Shaping a minibinder against a GGDEF domain-containing protein

The target is a GGDEF domain-containing protein from Thiolapillus sp., and the sequence used here may cover just one domain.

Target sequence: LWRKARRESSHFRHLSQTDPLTGLYNHAYCYSLAEEEFHRCMRRKQPFVVVVADIDWFKRVNDTYGHAAGDKVLQAIAGVLQKHLGKVGIAGRTGGEEFTCFLPETDLETAIAIVRNCRNDIQPVIDFGKKIGVTLSYGLAVSHGEYKALDILVREADEALYEAKNQGRNQIITHNDVNIRKKA

Starting binder, 68 residues: SYRYKLEALKDYYANDPEKREILEEVLRRLGIEDIEEFEAFLENGGDSREFFREFQEALREALERRAQ

In silico complex, binder last:
Amino acid sequence: LWRKARRESSHFRHLSQTDPLTGLYNHAYCYSLAEEEFHRCMRRKQPFVVVVADIDWFKRVNDTYGHAAGDKVLQAIAGVLQKHLGKVGIAGRTGGEEFTCFLPETDLETAIAIVRNCRNDIQPVIDFGKKIGVTLSYGLAVSHGEYKALDILVREADEALYEAKNQGRNQIITHNDVNIRKKA
Amino acid sequence: SYRYKLEALKDYYANDPEKREILEEVLRRLGIEDIEEFEAFLENGGDSREFFREFQEALREALERRAQ
């Protein structure tokens, strides 16, 4: 019994690496993997992109259609993100309606192209005959080897995401775009 | 994989006339005649790390020229 409990505890910790609703990595595991890739990219002076995305008006989706419909929306979005970003990087669900993706060996132009493919692939979710239209706002930041810590790059992507929401949502904003506007 | 990244760039830049002109310029600089040839090139495993870097550099230069 004691040995069985130890094995189940280890198995339980392993199962805590993914979000059970979406199948994406959870916040902690996503960052753990990203730290390894980030340090490798910085040593090799390779570009590394962070994408932070948030579902526009998700509370309204839940309020209007119920939580079961909101869960279907989360699953649909996660599938699109996994399809495009999971093949070239690490995708995780890092909040209730927030996703973070890390793209090693990827510059900003390439990341924008991939994220636009995600955006174009998002379709209305059908729940019992009802069409639920969904968009995301995206914030992007890139490092070419000059950053010492991943969390700095993530904060820059978060700032870009905040700007995407302020500009009307359903947008892709990069941190470089934010800097250019502040200087103008 | 570099192929998925190059396919994403191809799809994004082939999306409208202005972006398509940029893509075609980049391809010509890399010795690729048109988008159909590029698609065949990628299908035949032409997506090396070195090619991807050259593509990104050519793309950056094309974008910089048009930003003037």

The site spans the target's helical residues K87, V88 and E109 to N120, together with the stretch from P104 to D107. The starting binder meets it with helices 1 and 4. All structures here are predicted, and every verdict on binding is computed from their interfaces rather than measured. Substitutions are always in the binder.

Variant 1. What do Y4->A and K5->I do in helix 1? Y4 rests against target K87 and V88. K5 lies on V88 and T110 and hydrogen-bonds to T106 and the backbone of P104 and E105. Result: Predicted binding is much weaker, with no reliable placement of the binder. Isoleucine cannot make lysine's side-chain hydrogen bonds and alanine offers little surface, so either could be responsible.

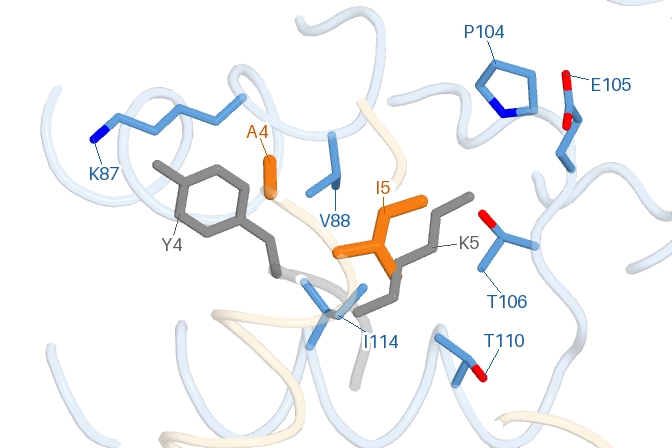
K5->I and Y4->A near target K87, V88 and T106, with old side chains gray, new ones orange and target residues blue. Only one of the repeated predictions is pictured each time, with dashes for its possible hydrogen bonds; the text counts only contacts that most of the models share.

Variant 2. How does Q56->R fare in helix 4, where the glutamine touches and hydrogen-bonds to target D107? Result: The variant is expected to be a weaker binder, and its position is uncertain. Arginine could in principle pair with aspartate, but it may be too long for this spot.

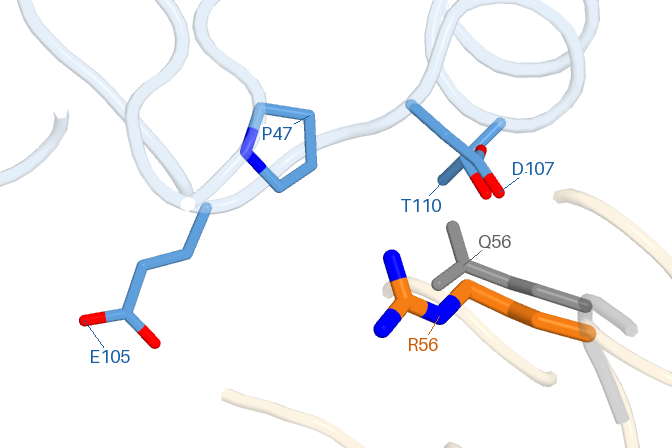
Q56->R with target E105, D107 and T110.

Variant 3. What about Y4->Q with F52->S? Y4 covers target K87 and V88, while F52, in helix 4, only grazes E105 and T110. Result: The modelled interaction gets much weaker, and no clear arrangement emerges. Both substitutions trade a ring for a polar group, which may cost packing against the target or within the binder.

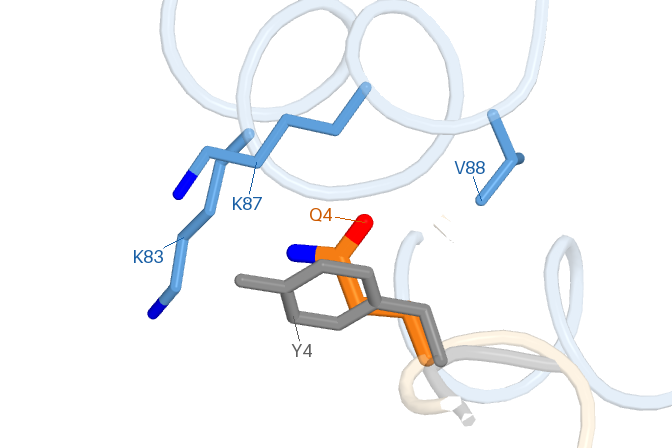
Y4->Q beside target K83, K87 and V88.

Variant 4. What follows from A8->D, at a helix 1 position nestled against target A113 and I114? Result: The predicted effect is strongly negative, leaving no dependable complex. This lone substitution probably forces a charge into a tight, nonpolar space.

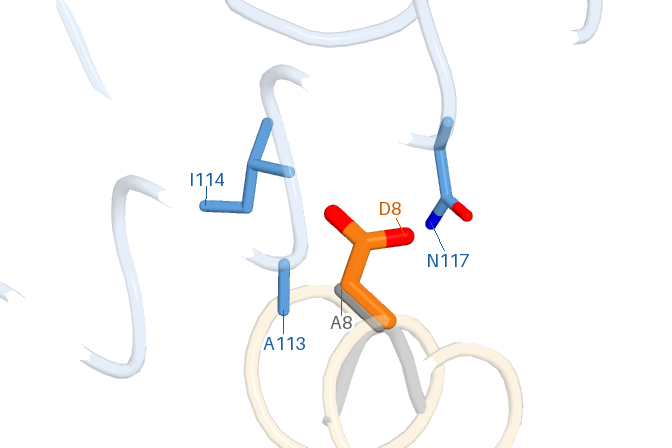
A8->D, overlaid on the earlier pose, with target A113, I114 and N117.

Variant 5. How do Y4->M, K5->Q and A8->Y work together? Y4 touches target K87 and V88, K5 bonds to the P104 to T106 stretch, and A8 meets A113 and I114. Result: Predicted binding is far weaker, and the binder has no settled position. Crowding by tyrosine or loss of lysine's charge could explain it, though neither is tested separately.

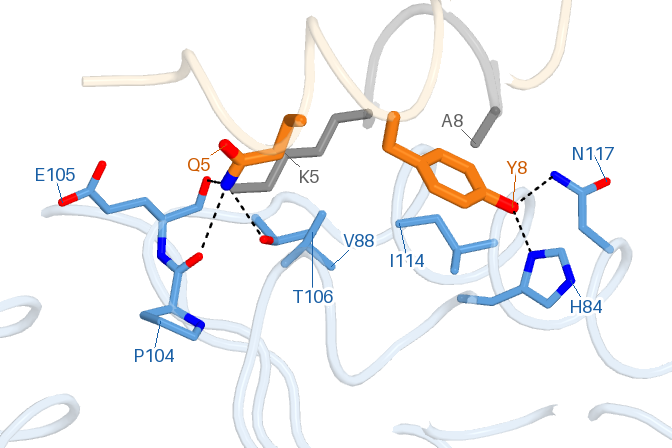
K5->Q and A8->Y near target V88, T106 and I114.

Variant 6. What comes of Y2->I, F52->K and Q56->F? Y2, in helix 1, hydrogen-bonds to target E105, F52 brushes E105 and T110, and Q56 bonds to D107. Result: This is expected to be a much weaker binder, without a trustworthy pose. The new side chains at 2 and 56 cannot make those hydrogen bonds, which plausibly contributes.

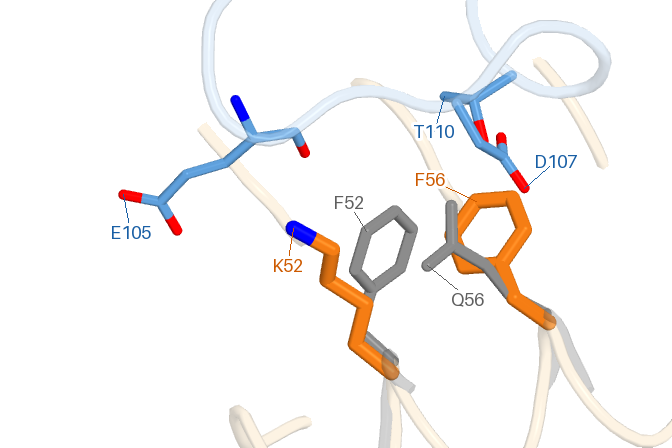
Q56->F and F52->K, overlaid on the earlier pose, with target E105, D107 and T110.

Variant 7. And K5->R, A8->P and L63->F? K5 bonds to target P104 through T106, A8 sits on A113 and I114, and L63, in helix 4, leans on E109. Result: The modelled interaction gets far weaker, and docking is uncertain. Proline may disrupt helix 1, though the two larger side chains could also fit poorly.

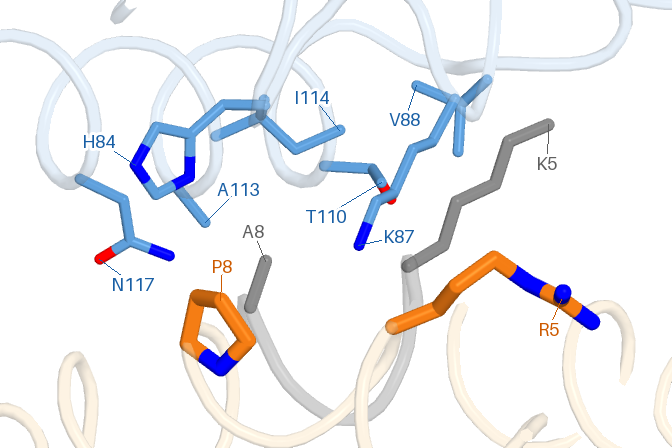
K5->R and A8->P, overlaid on the earlier pose, near target V88, T110, A113 and I114.

Variant 8. What happens with Y2->H, Y4->N and L9->Y, all in helix 1? Y2 bonds to target E105, Y4 touches K87 and V88, and L9 lies against T110 and A113. Result: Predicted binding is weaker, with no convincing placement. Tyrosine may be too bulky at 9, or asparagine too polar for V88.

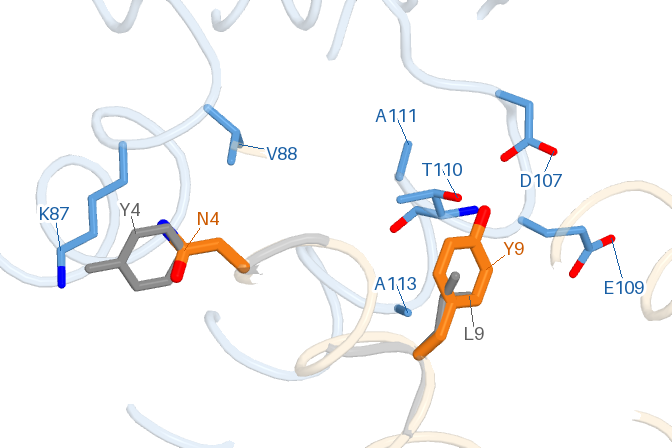
L9->Y and Y4->N, overlaid on the earlier pose, near target K87, V88, T110 and A113.

Variant 9. What is the effect of K5->D with F52->A? K5 donates hydrogen bonds to target P104 through T106, and F52 lightly touches E105 and T110. Result: The predicted effect is strongly negative, and the pose is unresolved. Aspartate likely suits neither the backbone oxygens nor the acidic E105 nearby, and losing the ring at 52 may add to the cost.

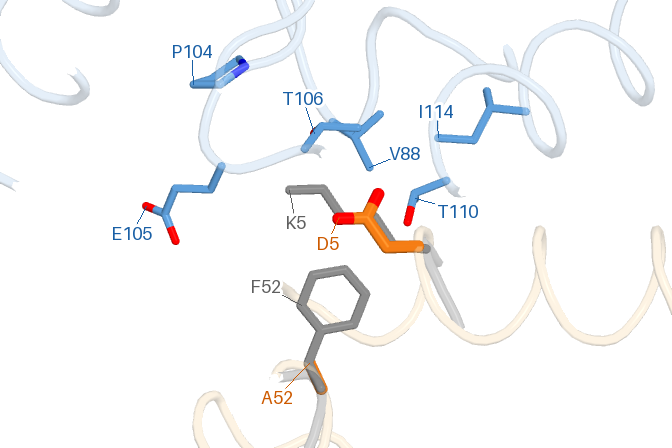
K5->D and F52->A, overlaid on the earlier pose, with target P104, E105, T106 and T110.

Variant 10. How do Y2->R and F52->K fare? Y2 hydrogen-bonds to target E105, and F52 skims E105 and T110. Result: The variant is expected to bind much more weakly and finds no reliable position. Positive charge near E105 is apparently not enough. Every F52 replacement has accompanied a large predicted loss, hinting at a structural role, but none is isolated.

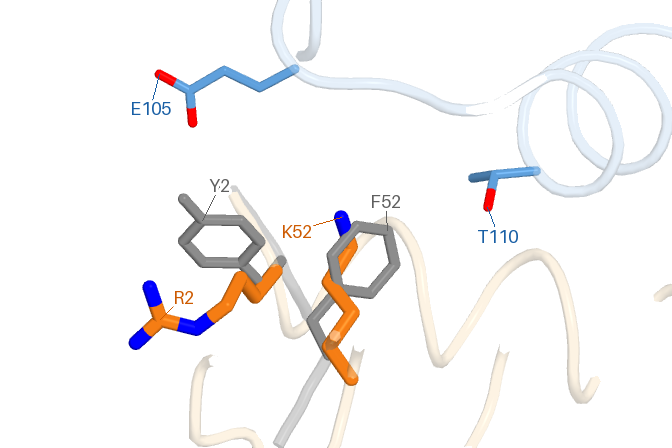
F52->K and Y2->R with target E105 and T110.

Variant 11. What does Y12->D do in helix 1, where the ring lies across target I112, A113 and R116? Result: Predicted binding is stronger, and this becomes the running best. D12 gives up I112, keeps the other two contacts and forms a salt bridge with R116, the likely source of the gain. Elsewhere, F52 settles onto T110, Q56 shifts its hydrogen bond to the backbone of D107, and K5 loses its bond to the E105 backbone.

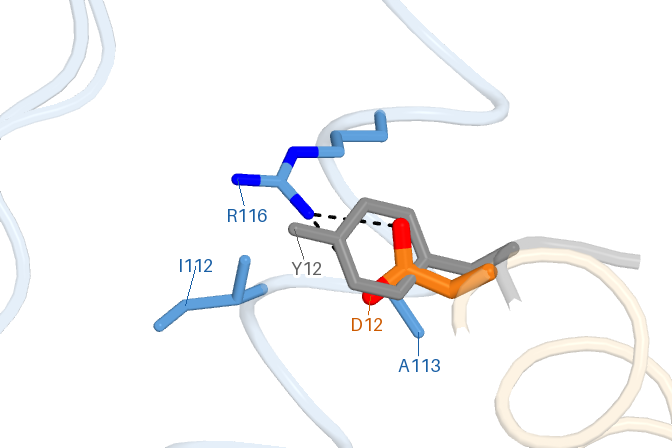
Y12->D with target I112, A113 and R116.

Variant 12. With D12 in place, what do Y4->L, L9->V and I22->V bring? Y4 now touches target H84, K87, V88 and I114 and hydrogen-bonds to H84 and N117. L9 touches E109 and T110, while I22, in helix 2, has no lasting target contact. Result: The modelled interaction gets much stronger, and all three are carried forward. L4 touches only V88, V9 touches T110, and V22 stays off the target. The backbone of A8 gains a hydrogen bond to N117, while K5 loses contact with T110, A8 with A113, and Y13 its bond to E109. Smaller nonpolar side chains may let helix 1 seat better, but the contacts alone do not explain so large a gain or say which substitution causes it.

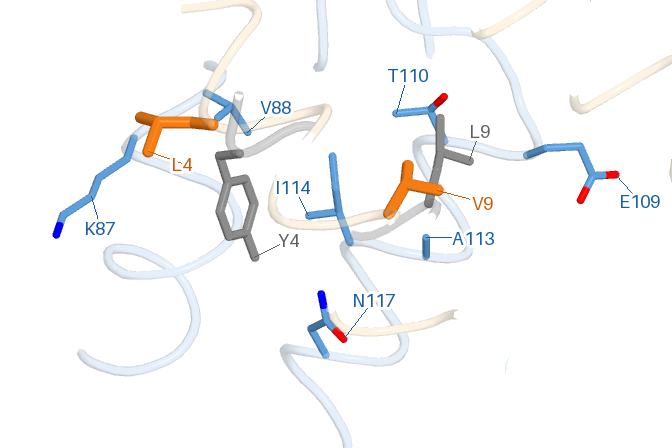
Y4->L and L9->V near target V88, T110, A113 and N117.

Variant 13. What about N15->R and K19->R? N15, in helix 1, makes no steady target contact, and K19, in helix 2, sits near the similarly charged target R116. Result: The predicted effect is positive, and both join the running best. R15 hydrogen-bonds to N117, R19 rests against R116 despite their shared charge, and Y13 gains contact with A113. Arginine's reach probably extends the interface, though the credit cannot be divided.

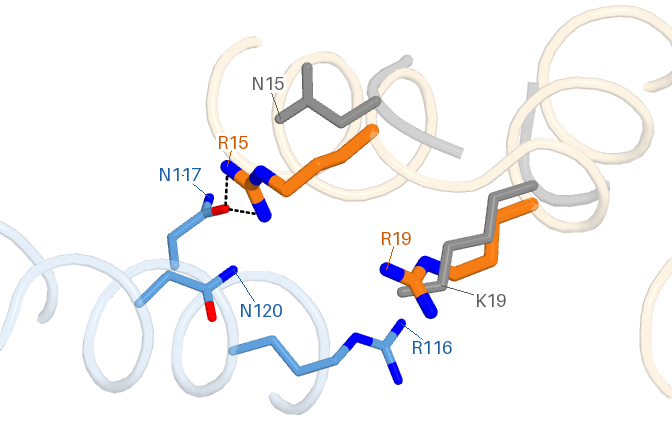
K19->R and N15->R with target R116, N117 and N120.

Variant 14. How does Q56->W fare, given that Q56 now lies against target D107 and hydrogen-bonds to its backbone and to T110? Result: Predicted binding is much weaker, with no credible pose. Together with the arginine variant, this suggests a snug polar site that suits glutamine better than larger side chains.

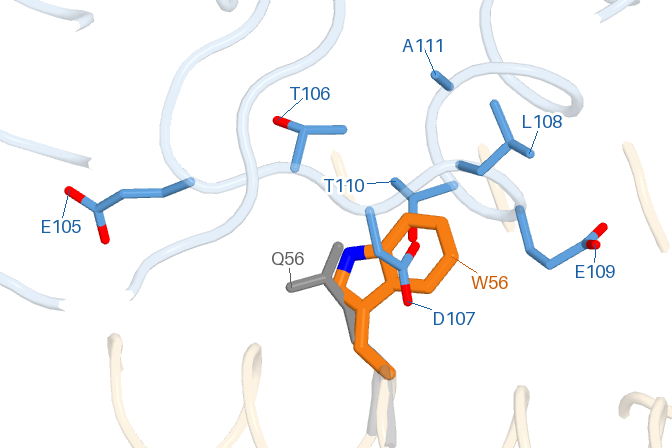
Q56->W, overlaid on the earlier pose, with target D107, E109 and T110.

Variant 15. What does R49->Q do in helix 4, where the arginine forms a salt bridge with target E105? Result: Predicted binding is essentially unchanged, so the running best keeps R49. Q49 hydrogen-bonds to E105, and L59 loses contact with E109. A neutral polar partner seems sufficient here.

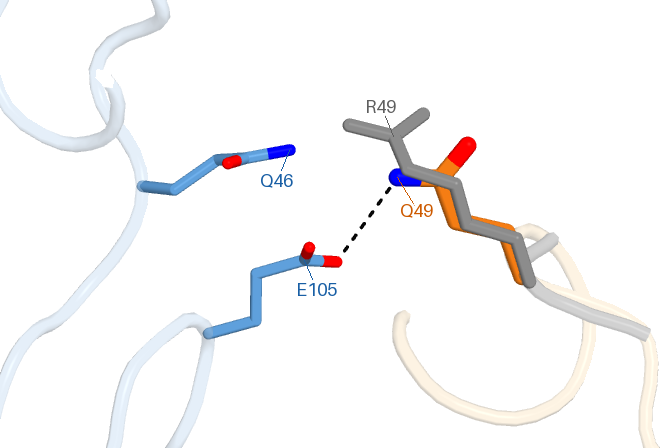
R49->Q with target Q46 and E105.

The best design overall is variant 13, carrying Y4->L, L9->V, Y12->D, N15->R, K19->R and I22->V. Its interface is modelled with confidence, and its predicted binding is much stronger than the starting design's.

Final sequence: SYRLKLEAVKDDYARDPERREVLEEVLRRLGIEDIEEFEAFLENGGDSREFFREFQEALREALERRAQ

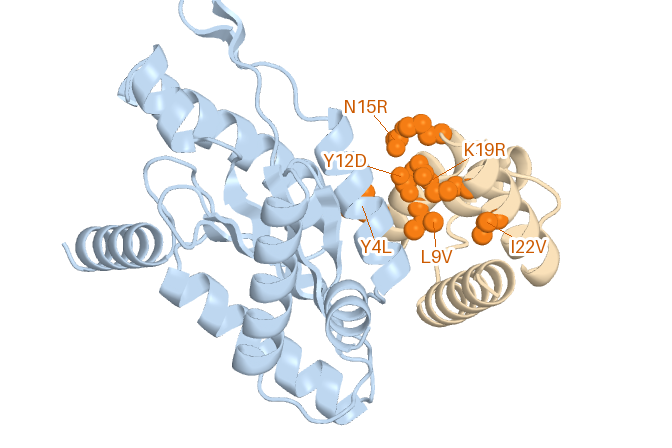
The final complex, with the target pale blue, the binder pale orange and side chains that differ from the start as orange spheres.

What does this target want from a binder? The predictions favor compact nonpolar side chains along helix 1: L4 on target V88, A8 on I114, and V9 on T110 and A113. They favor an acid at binder position 12 to pair with target R116 and, as a pair, arginines at 15 and 19 reaching N117 and R116. Across the site, binder Q56 supplies hydrogen bonds to target D107 and T110, and position 49 can meet E105 with either arginine or glutamine.

Binder Y2 on target E105, K5 bonded to P104 and T106, and F52 on T110 are worth keeping, although they were only ever replaced alongside other residues. Binder L59 and L63 add packing against target E109. The clearest things to avoid, according to the predictions, are aspartate at binder position 8 and larger side chains at 56.